The target was avian cytochrome c oxidase assembly factor 6 homolog, a small mitochondrial protein. Its site was a helical stretch, where lysines and an arginine lay among aromatic and aliphatic side chains, together with the loop that followed.

Target sequence: MAAPTMEERKACWGARDEFWQCLDSHGDDAAKCEKLRRAFESRCPQQWVKHFDKRRDFLKYKKKLETEGYHPPEAAGKS

Starting antibody Fv: VH: QVQLVQSGAEVKKPGASVKVSCKAFGYTFTDNEIHWVRQAPGQGLEWVGWIYPKTGVTNYAQKFQGRVTMTRDTSISTAYMELSRLRSDDTAVYYCARLDDETLAFDIWGQGTMVTVSS VL: DIQMTQSPSSVSASVGDRVTIACRASESVDIPLNWYQQRPGKAPQLLIYAASMLQSGVPSRFSGSGSGTDFTLTINSLQPEDFATYYCQQEDHKPTTFGGGTKLEIK

This is the structural model for those sequences.
Amino acid sequence: MAAPTMEERKACWGARDEFWQCLDSHGDDAAKCEKLRRAFESRCPQQWVKHFDKRRDFLKYKKKLETEGYHPPEAAGKS
Amino acid sequence: QVQLVQSGAEVKKPGASVKVSCKAFGYTFTDNEIHWVRQAPGQGLEWVGWIYPKTGVTNYAQKFQGRVTMTRDTSISTAYMELSRLRSDDTAVYYCARLDDETLAFDIWGQGTMVTVSS
Amino acid sequence: DIQMTQSPSSVSASVGDRVTIACRASESVDIPLNWYQQRPGKAPQLLIYAASMLQSGVPSRFSGSGSGTDFTLTINSLQPEDFATYYCQQEDHKPTTFGGGTKLEIK
Repeated sequence: MAAPTMEERKACWGARDEFWQCLDSHGDDAAKCEKLRRAFESRCPQQWVKHFDKRRDFLKYKKKLETEGYHPPEAAGKS
Repeated sequence: QVQLVQSGAEVKKPGASVKVSCKAFGYTFTDNEIHWVRQAPGQGLEWVGWIYPKTGVTNYAQKFQGRVTMTRDTSISTAYMELSRLRSDDTAVYYCARLDDETLAFDIWGQGTMVTVSS
Repeated sequence: DIQMTQSPSSVSASVGDRVTIACRASESVDIPLNWYQQRPGKAPQLLIYAASMLQSGVPSRFSGSGSGTDFTLTINSLQPEDFATYYCQQEDHKPTTFGGGTKLEIK
């Protein structure tokens, strides 16, 4: 119910960053980052884990939009 | 100081088009989606769509598909929303807002642009 | 589309009162669920993101809570500047949608 304290935010977000850096280094291979995933889940409230998972998906989607070969508005192919 | 500054009020006749601008200051314009949200007088907020300025990719609410076009000019850090075939029920204040990547919320809003469509 | 239903649509209160505003989603919303304040004639301003996190610069008298389909915004000890309209917004499912708003008026 209560919002995280500043110290809880720092610990949670730090664990997130380490986990994300591992994913970045291993092409999103979660099996290679399992230990860091567990640390992230242990330091963050479950709702924040879900928030950051969605934020990572959003950031990856944005990176895909930045490549010419993956331009999403292909109207003919989407119908 | 981070802000979004919009173009001035517009008065249009039914059937015309309007193009509203939204200029970004104080941050890297291409880093964040710009969303457009409108508010009819005395009414709530209604999402119109977004543009990602780095690539120009857009996504529009179904209600506006076929009538709205969102563009940008990265050289002047400006996003645009053009709404065509205006009707009286398009009379509203149109806001641009930045989607912040950390919060996934609209943390910066433009001041709004009143568009009046008089029949 | 997820419908966001706010209640009450308006509320009258006095300075110093505690007010709670509800937002109900037609489907479960994990996070993000956001709250905005809009003063008359002004653009909305972000108050709370991720259901319970205060945006920078927002006074601690504001708090948010909830999960799933039921969310609340609470204002403890109302101040004169708090008389405004409040909107919830979900950014979890496409497309993003707003609640209908709750107008907080001075009694």

All structures and rankings here were computed, and none was checked by experiment. H: and L: mark the binder's heavy and light chains, each numbered sequentially, and unprefixed residues are the target's. Each variant was made from the working design, the best one so far, and compared with it.

H:Thr55Pro + H:Leu104Arg ranked worse than the start. H:Thr55 in CDR-H2 had rested against Glu66, and H:Leu104 in CDR-H3 against His51, Arg55 and Phe58. The variant could not be placed reliably. Arginine beside Arg55 was plausibly repelled, though proline may also have strained its loop.

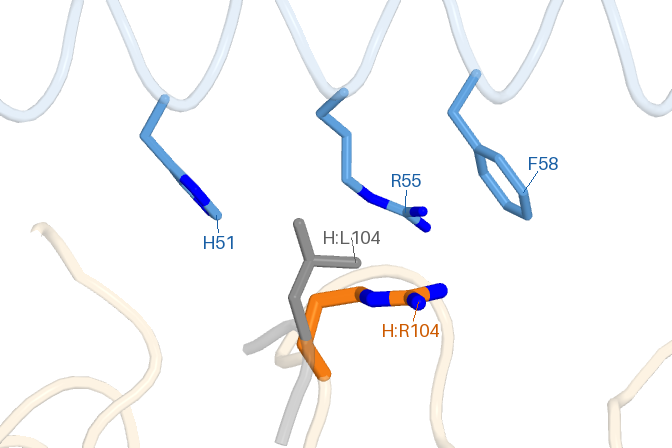
H:Leu104Arg near His51, Arg55 and Phe58, with the old side chain gray, the new one orange and target residues blue. The close-ups each come from a single predicted structure, whose polar contacts are dashed; the text follows the consensus of the predictions, so the two can differ.

L:Met53Ile + L:Asp92Asn ranked far better and became the working design. In CDR-L2, isoleucine kept methionine's contact with Trp48 and added His51. In CDR-L3, a hydrogen bond replaced the salt bridge to Lys54. The heavy chain also gained contacts with Tyr61 and Tyr70 while losing a salt bridge to Arg55, so the benefit could not be localized.

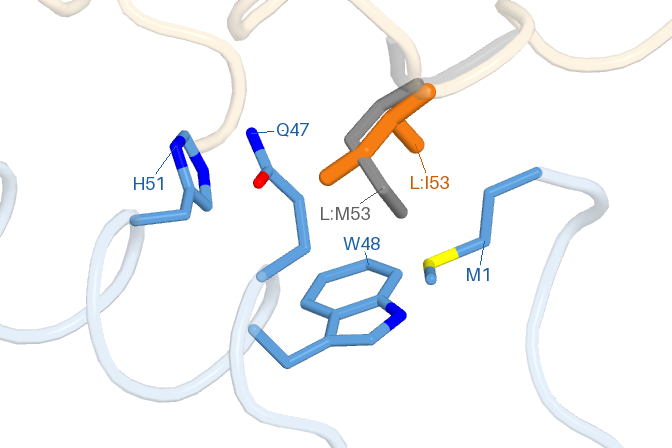
L:Met53Ile near Met1, Gln47, Trp48 and His51, with the old binder overlaid on the new pose.

H:Glu33Leu + L:Ile31Leu gave a better predicted binder and was carried forward. H:Leu33 in CDR-H1 traded a hydrogen bond to Tyr61 for packing against Phe58, a natural partner for leucine. L:Leu31 in CDR-L1 kept Lys50 but released His51 and Lys54. The binder shifted, moving H:Trp50 off Tyr70 and onto Tyr61 and Pro72.

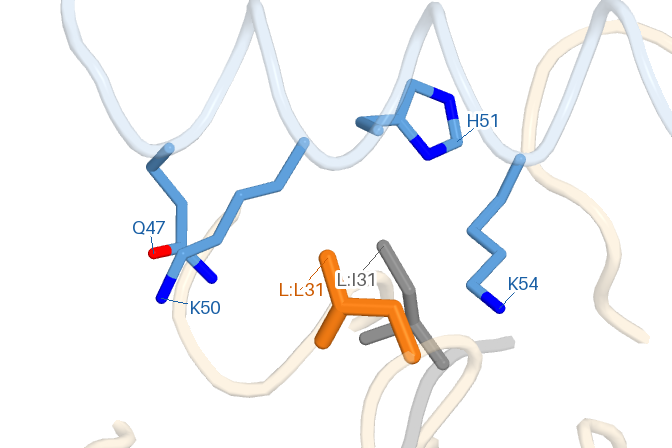
L:Ile31Leu beside Gln47, Lys50, His51 and Lys54.

H:Tyr52Ala + H:Asp101Asn + H:Thr103Tyr ranked far worse, leaving no trustworthy model. Alanine removed a ring that had covered Lys62, Leu65 and Glu66 and hydrogen-bonded to the last. Asparagine removed the charge paired with Lys62, and tyrosine added bulk near His51. Any of these could have contributed.

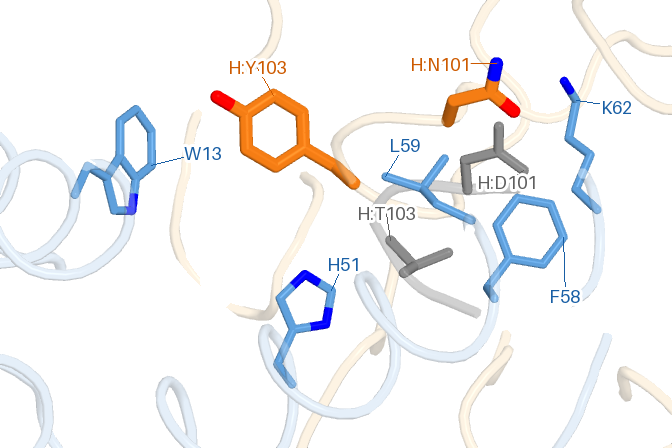
H:Asp101Asn and H:Thr103Tyr with Trp13, His51, Phe58, Leu59 and Lys62.

H:Thr103Ala + L:Tyr49Leu + L:Thr96Ser was a poorer predicted binder. The framework residue L:Tyr49 had leaned on His51, and leucine failed to hold that contact. This seemed the likeliest cost, since H:Ala103 still grazed His51 and L:Ser96 stayed clear of the target, although light-chain contacts with Gln47 and Lys50 also lapsed.

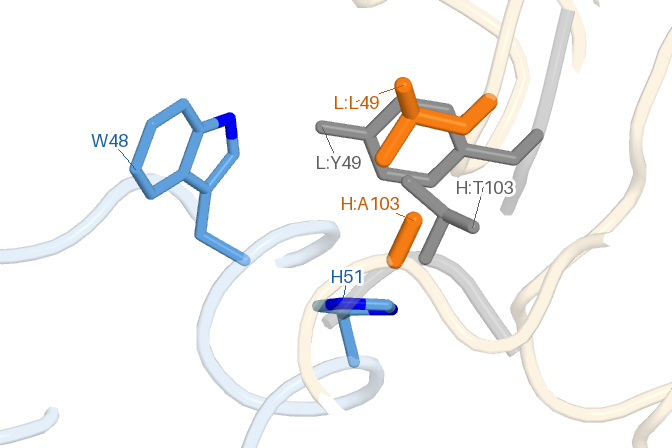
L:Tyr49Leu and H:Thr103Ala near Trp48 and His51.

L:Leu31Ile + L:Ile53Met ranked about level and was not kept. Both restored residues reached His51, and L:Ile31 also touched Lys54, without benefit. This hinted that the earlier gains owed more to L:Asn92 and H:Leu33, though neither was tested alone.

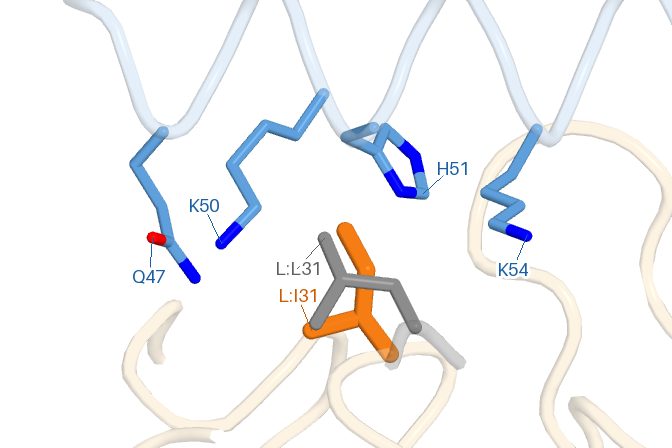
L:Leu31Ile among Gln47, Lys50, His51 and Lys54.

With H:Trp50Ile + H:Asp101Trp + H:Thr103Gln, the design ranked far worse and no dependable complex emerged. H:Trp50 had spanned Tyr61, Leu65 and Pro72, probably too broad a surface for isoleucine. H:Trp101 forfeited the Lys62 salt bridge and may have crowded the helix, whereas H:Thr103 had little contact to lose.

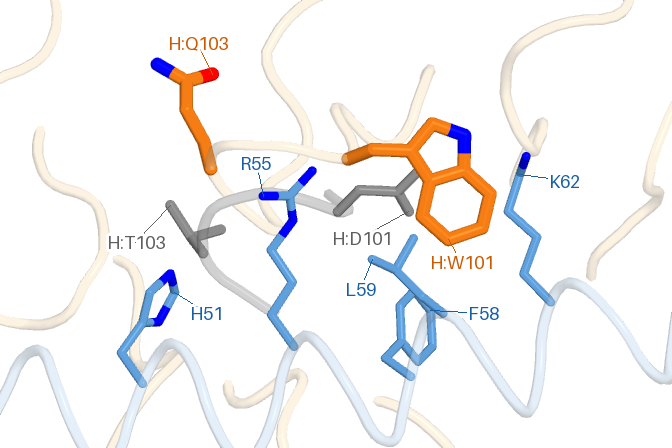
H:Asp101Trp and H:Thr103Gln facing His51, Arg55, Phe58, Leu59 and Lys62.

H:Thr103Ser + L:Leu31Pro + L:Thr96Ser ranked worse. Proline lay against Gln47 and His51 instead of Lys50, and the backbone hydrogen bond to Gln47 passed from L:Ala50 to L:Gly66. Neither serine altered its position's contacts, pointing tentatively to a reshaped CDR-L1.

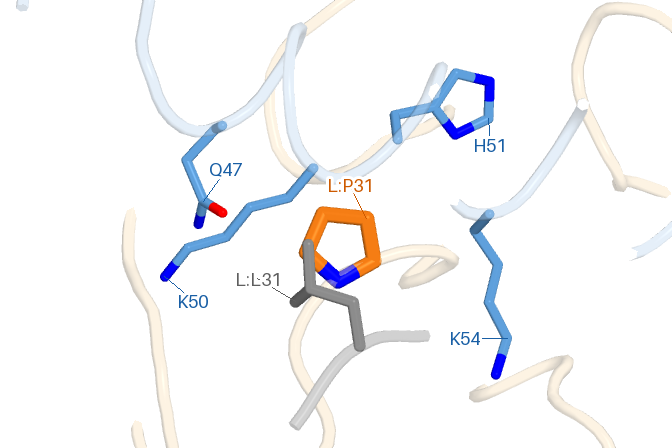
L:Leu31Pro with Gln47, Lys50, His51 and Lys54.

L:Ile53Met + L:Glu91Tyr made a poorer predicted binder. Methionine held Trp48 but lost Gln47, and the CDR-L3 tyrosine, replacing a glutamate with no lasting contact, only brushed Phe58. L:Leu31 meanwhile slid from Lys50 to Gln47. The ring apparently found little support in these surroundings.

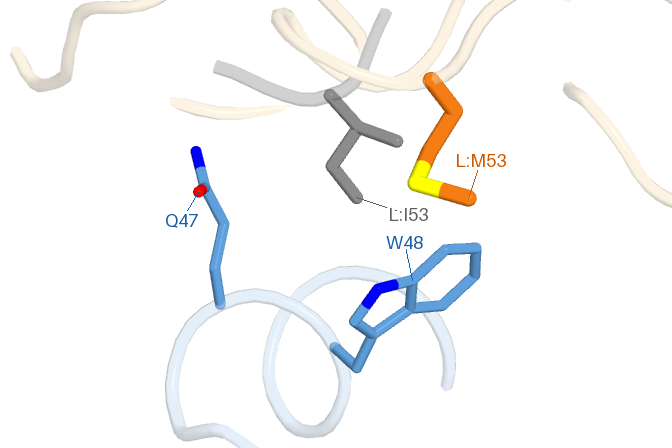
L:Ile53Met beside Gln47 and Trp48.

H:Val57Ile + H:Asp101Thr left the ranking essentially unchanged and was set aside. Isoleucine added Leu65 to its Pro72 contact. Threonine lost the salt bridge but kept the backbone hydrogen bond to Arg55 and lay against Phe58, Leu59 and Lys62. Either the charge was dispensable or the added packing compensated.

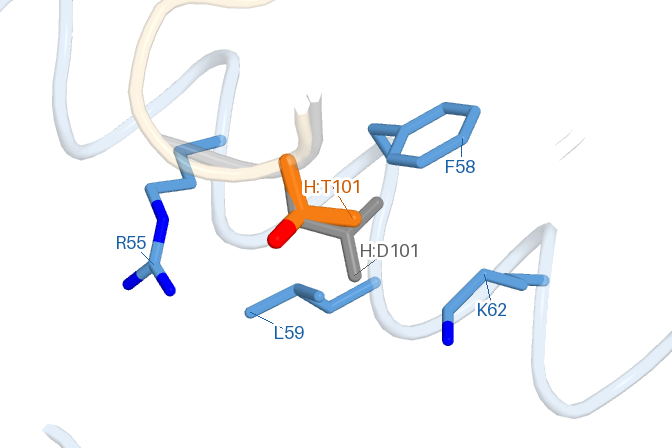
H:Asp101Thr near Arg55, Phe58, Leu59 and Lys62.

H:Leu33Val + L:Leu31Asn ranked worse. The shorter valine scarcely reached Phe58, and the polar asparagine merely skimmed Lys50 and its neighbours. Both substitutions thus loosened nonpolar packing, a likely reason for the decline.

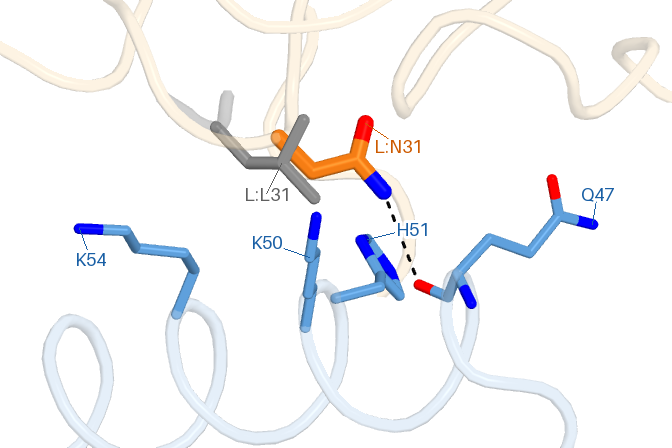
L:Leu31Asn facing Gln47, Lys50, His51 and Lys54.

H:Leu33Trp + H:Leu104Tyr was a far poorer predicted binder, with no reliable placement. Both leucines had met Phe58, and H:Leu104 had also nestled among His51, Lys54 and Arg55. There was probably too little room for both larger rings.

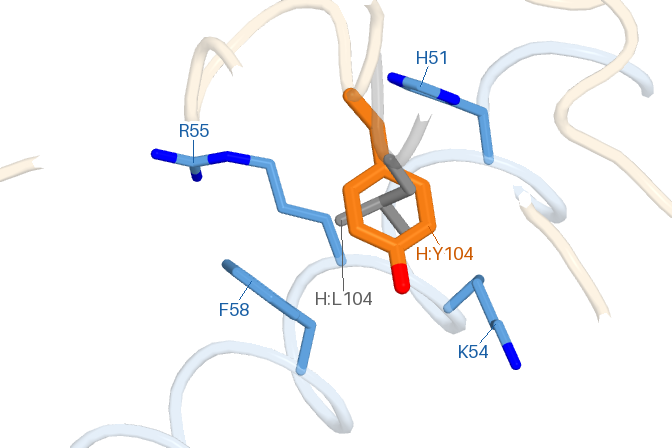
H:Leu104Tyr among His51, Lys54, Arg55 and Phe58.

H:Tyr52Pro + L:Pro95Ala ranked worse. Proline kept none of the tyrosine's hold on Lys62, Leu65 and Glu66, while alanine gave up only glancing contacts with Ala75 and Ala76. The binder shifted and H:Leu33 left Phe58 for Lys62, consistent with the tyrosine having helped position the heavy chain.

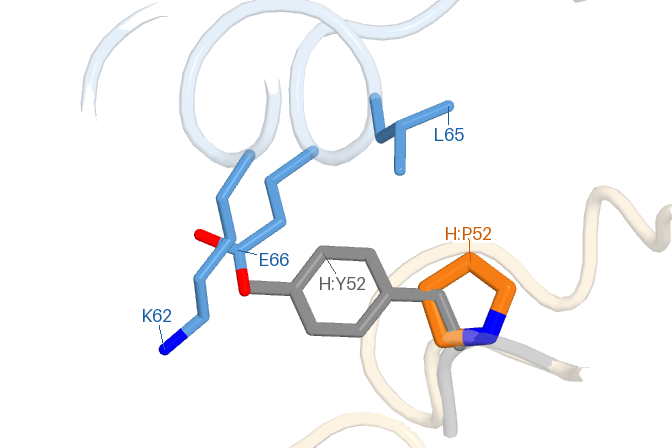
H:Tyr52Pro beside Lys62, Leu65 and Glu66.

H:Asp31Trp + H:Asn59Gln ranked on a par with the working design, which stayed. H:Trp31 preserved the hydrogen bond to Lys62, as might be expected of a backbone interaction. The longer glutamine still bonded to the Pro73 backbone but touched Ala75 instead of Pro72, seemingly an even exchange.

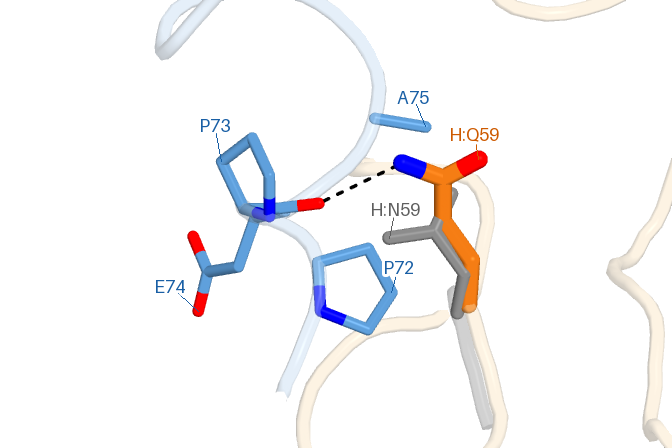
H:Asn59Gln along Pro72, Pro73, Glu74 and Ala75.

H:Leu104Ile + L:Thr97His ranked far worse. Isoleucine retained His51, Arg55 and Phe58 but lost Lys54, and H:Asn59 let go of the target's loop. L:His97, like the threonine, made no persistent contact. These changes hardly explained so large a fall; branching nearer the backbone may have fitted badly, or histidine may have disturbed the antibody itself.

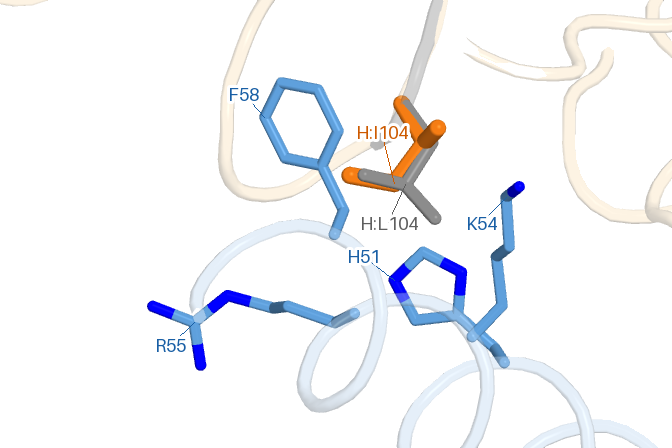
H:Leu104Ile with His51, Lys54, Arg55 and Phe58.

L:Leu31Ile + L:Pro32Phe + L:Glu91Tyr was a better predicted binder and became the working design. Two previously unengaged positions joined the interface, L:Phe32 against Lys50 and Lys54 and L:Tyr91 against Lys54, while L:Ile31 added Gln47. Aromatic faces suit lysine's long hydrocarbon stem. Since L:Tyr91 had also appeared in a poorer variant, any benefit from it probably depended on its neighbours.

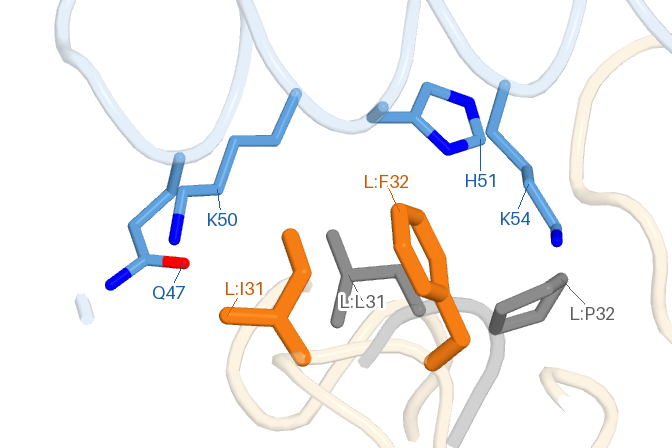
L:Leu31Ile and L:Pro32Phe near Gln47, Lys50, His51 and Lys54.

H:Leu104Val + L:Asp30Ile + L:Pro95Val ranked far worse. H:Val104 reached only Arg55, L:Ile30 touched Lys50 and Lys54 but lost the Lys50 salt bridge, and L:Val95 remained peripheral. The binder moved, and H:Leu33 came off Phe58. An underfilled centre was a plausible cause.

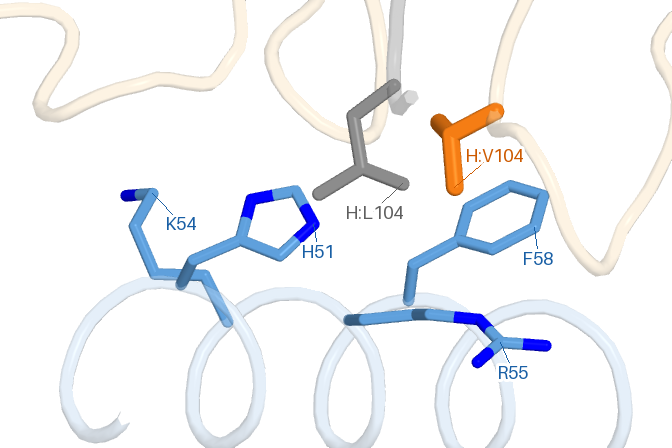
H:Leu104Val facing His51, Lys54, Arg55 and Phe58.

L:Asp30Ser + L:Ile31Leu made no appreciable difference to the ranking and was not adopted. Leucine matched isoleucine's contacts with Gln47 and Lys50. Serine gave up the Lys50 salt bridge, suggesting that its loss had not driven the preceding decline.

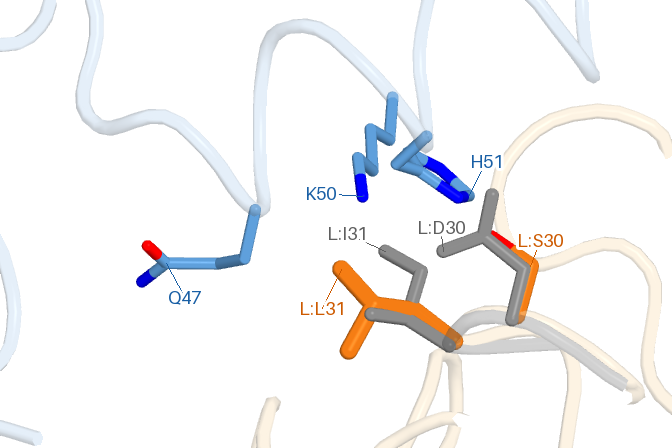
L:Ile31Leu and L:Asp30Ser beside Gln47, Lys50 and His51.

The best design overall carried H:Glu33Leu + L:Pro32Phe + L:Met53Ile + L:Glu91Tyr + L:Asp92Asn, with L:Ile31 back as it began. It ranked far better than the start, and its interface was confidently predicted.

Final sequence: VH: QVQLVQSGAEVKKPGASVKVSCKAFGYTFTDNLIHWVRQAPGQGLEWVGWIYPKTGVTNYAQKFQGRVTMTRDTSISTAYMELSRLRSDDTAVYYCARLDDETLAFDIWGQGTMVTVSS VL: DIQMTQSPSSVSASVGDRVTIACRASESVDIFLNWYQQRPGKAPQLLIYAASILQSGVPSRFSGSGSGTDFTLTINSLQPEDFATYYCQQYNHKPTTFGGGTKLEIK

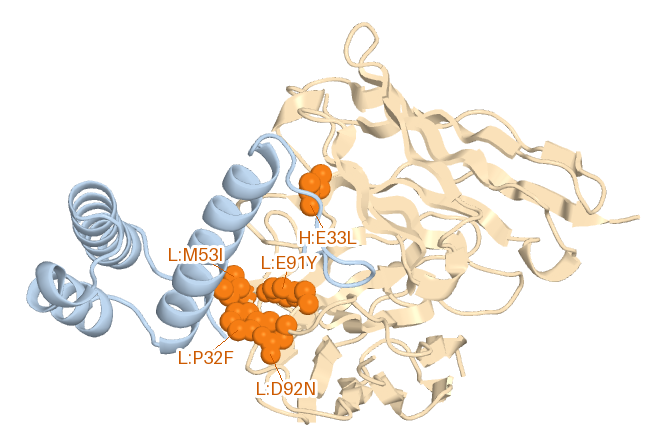
The whole final complex, with the target pale blue, the binder pale orange and side chains that differ from the start as orange spheres.

The predictions favored a closely fitted aliphatic centre around Phe58, formed by H:Leu33, H:Leu99 and H:Leu104. Aromatics flanked it: H:Trp50 and H:Tyr52 around Leu65, L:Tyr49 on His51, and L:Phe32 with L:Tyr91 over the Lys50 and Lys54 patch. Hydrogen bonds from L:Asn92 to Lys54 and from a compact aspartate or threonine at H:101 to Arg55 completed the arrangement, while L:31 accepted leucine or isoleucine.

Despite the site's positive charge, shape appeared to matter more than individual salt bridges. The changes to avoid, with the caveat that all came in combinations, were replacing H:Leu104, shrinking or enlarging H:Leu33, stripping the flanking rings, and putting tryptophan at H:101 or proline or asparagine at L:31.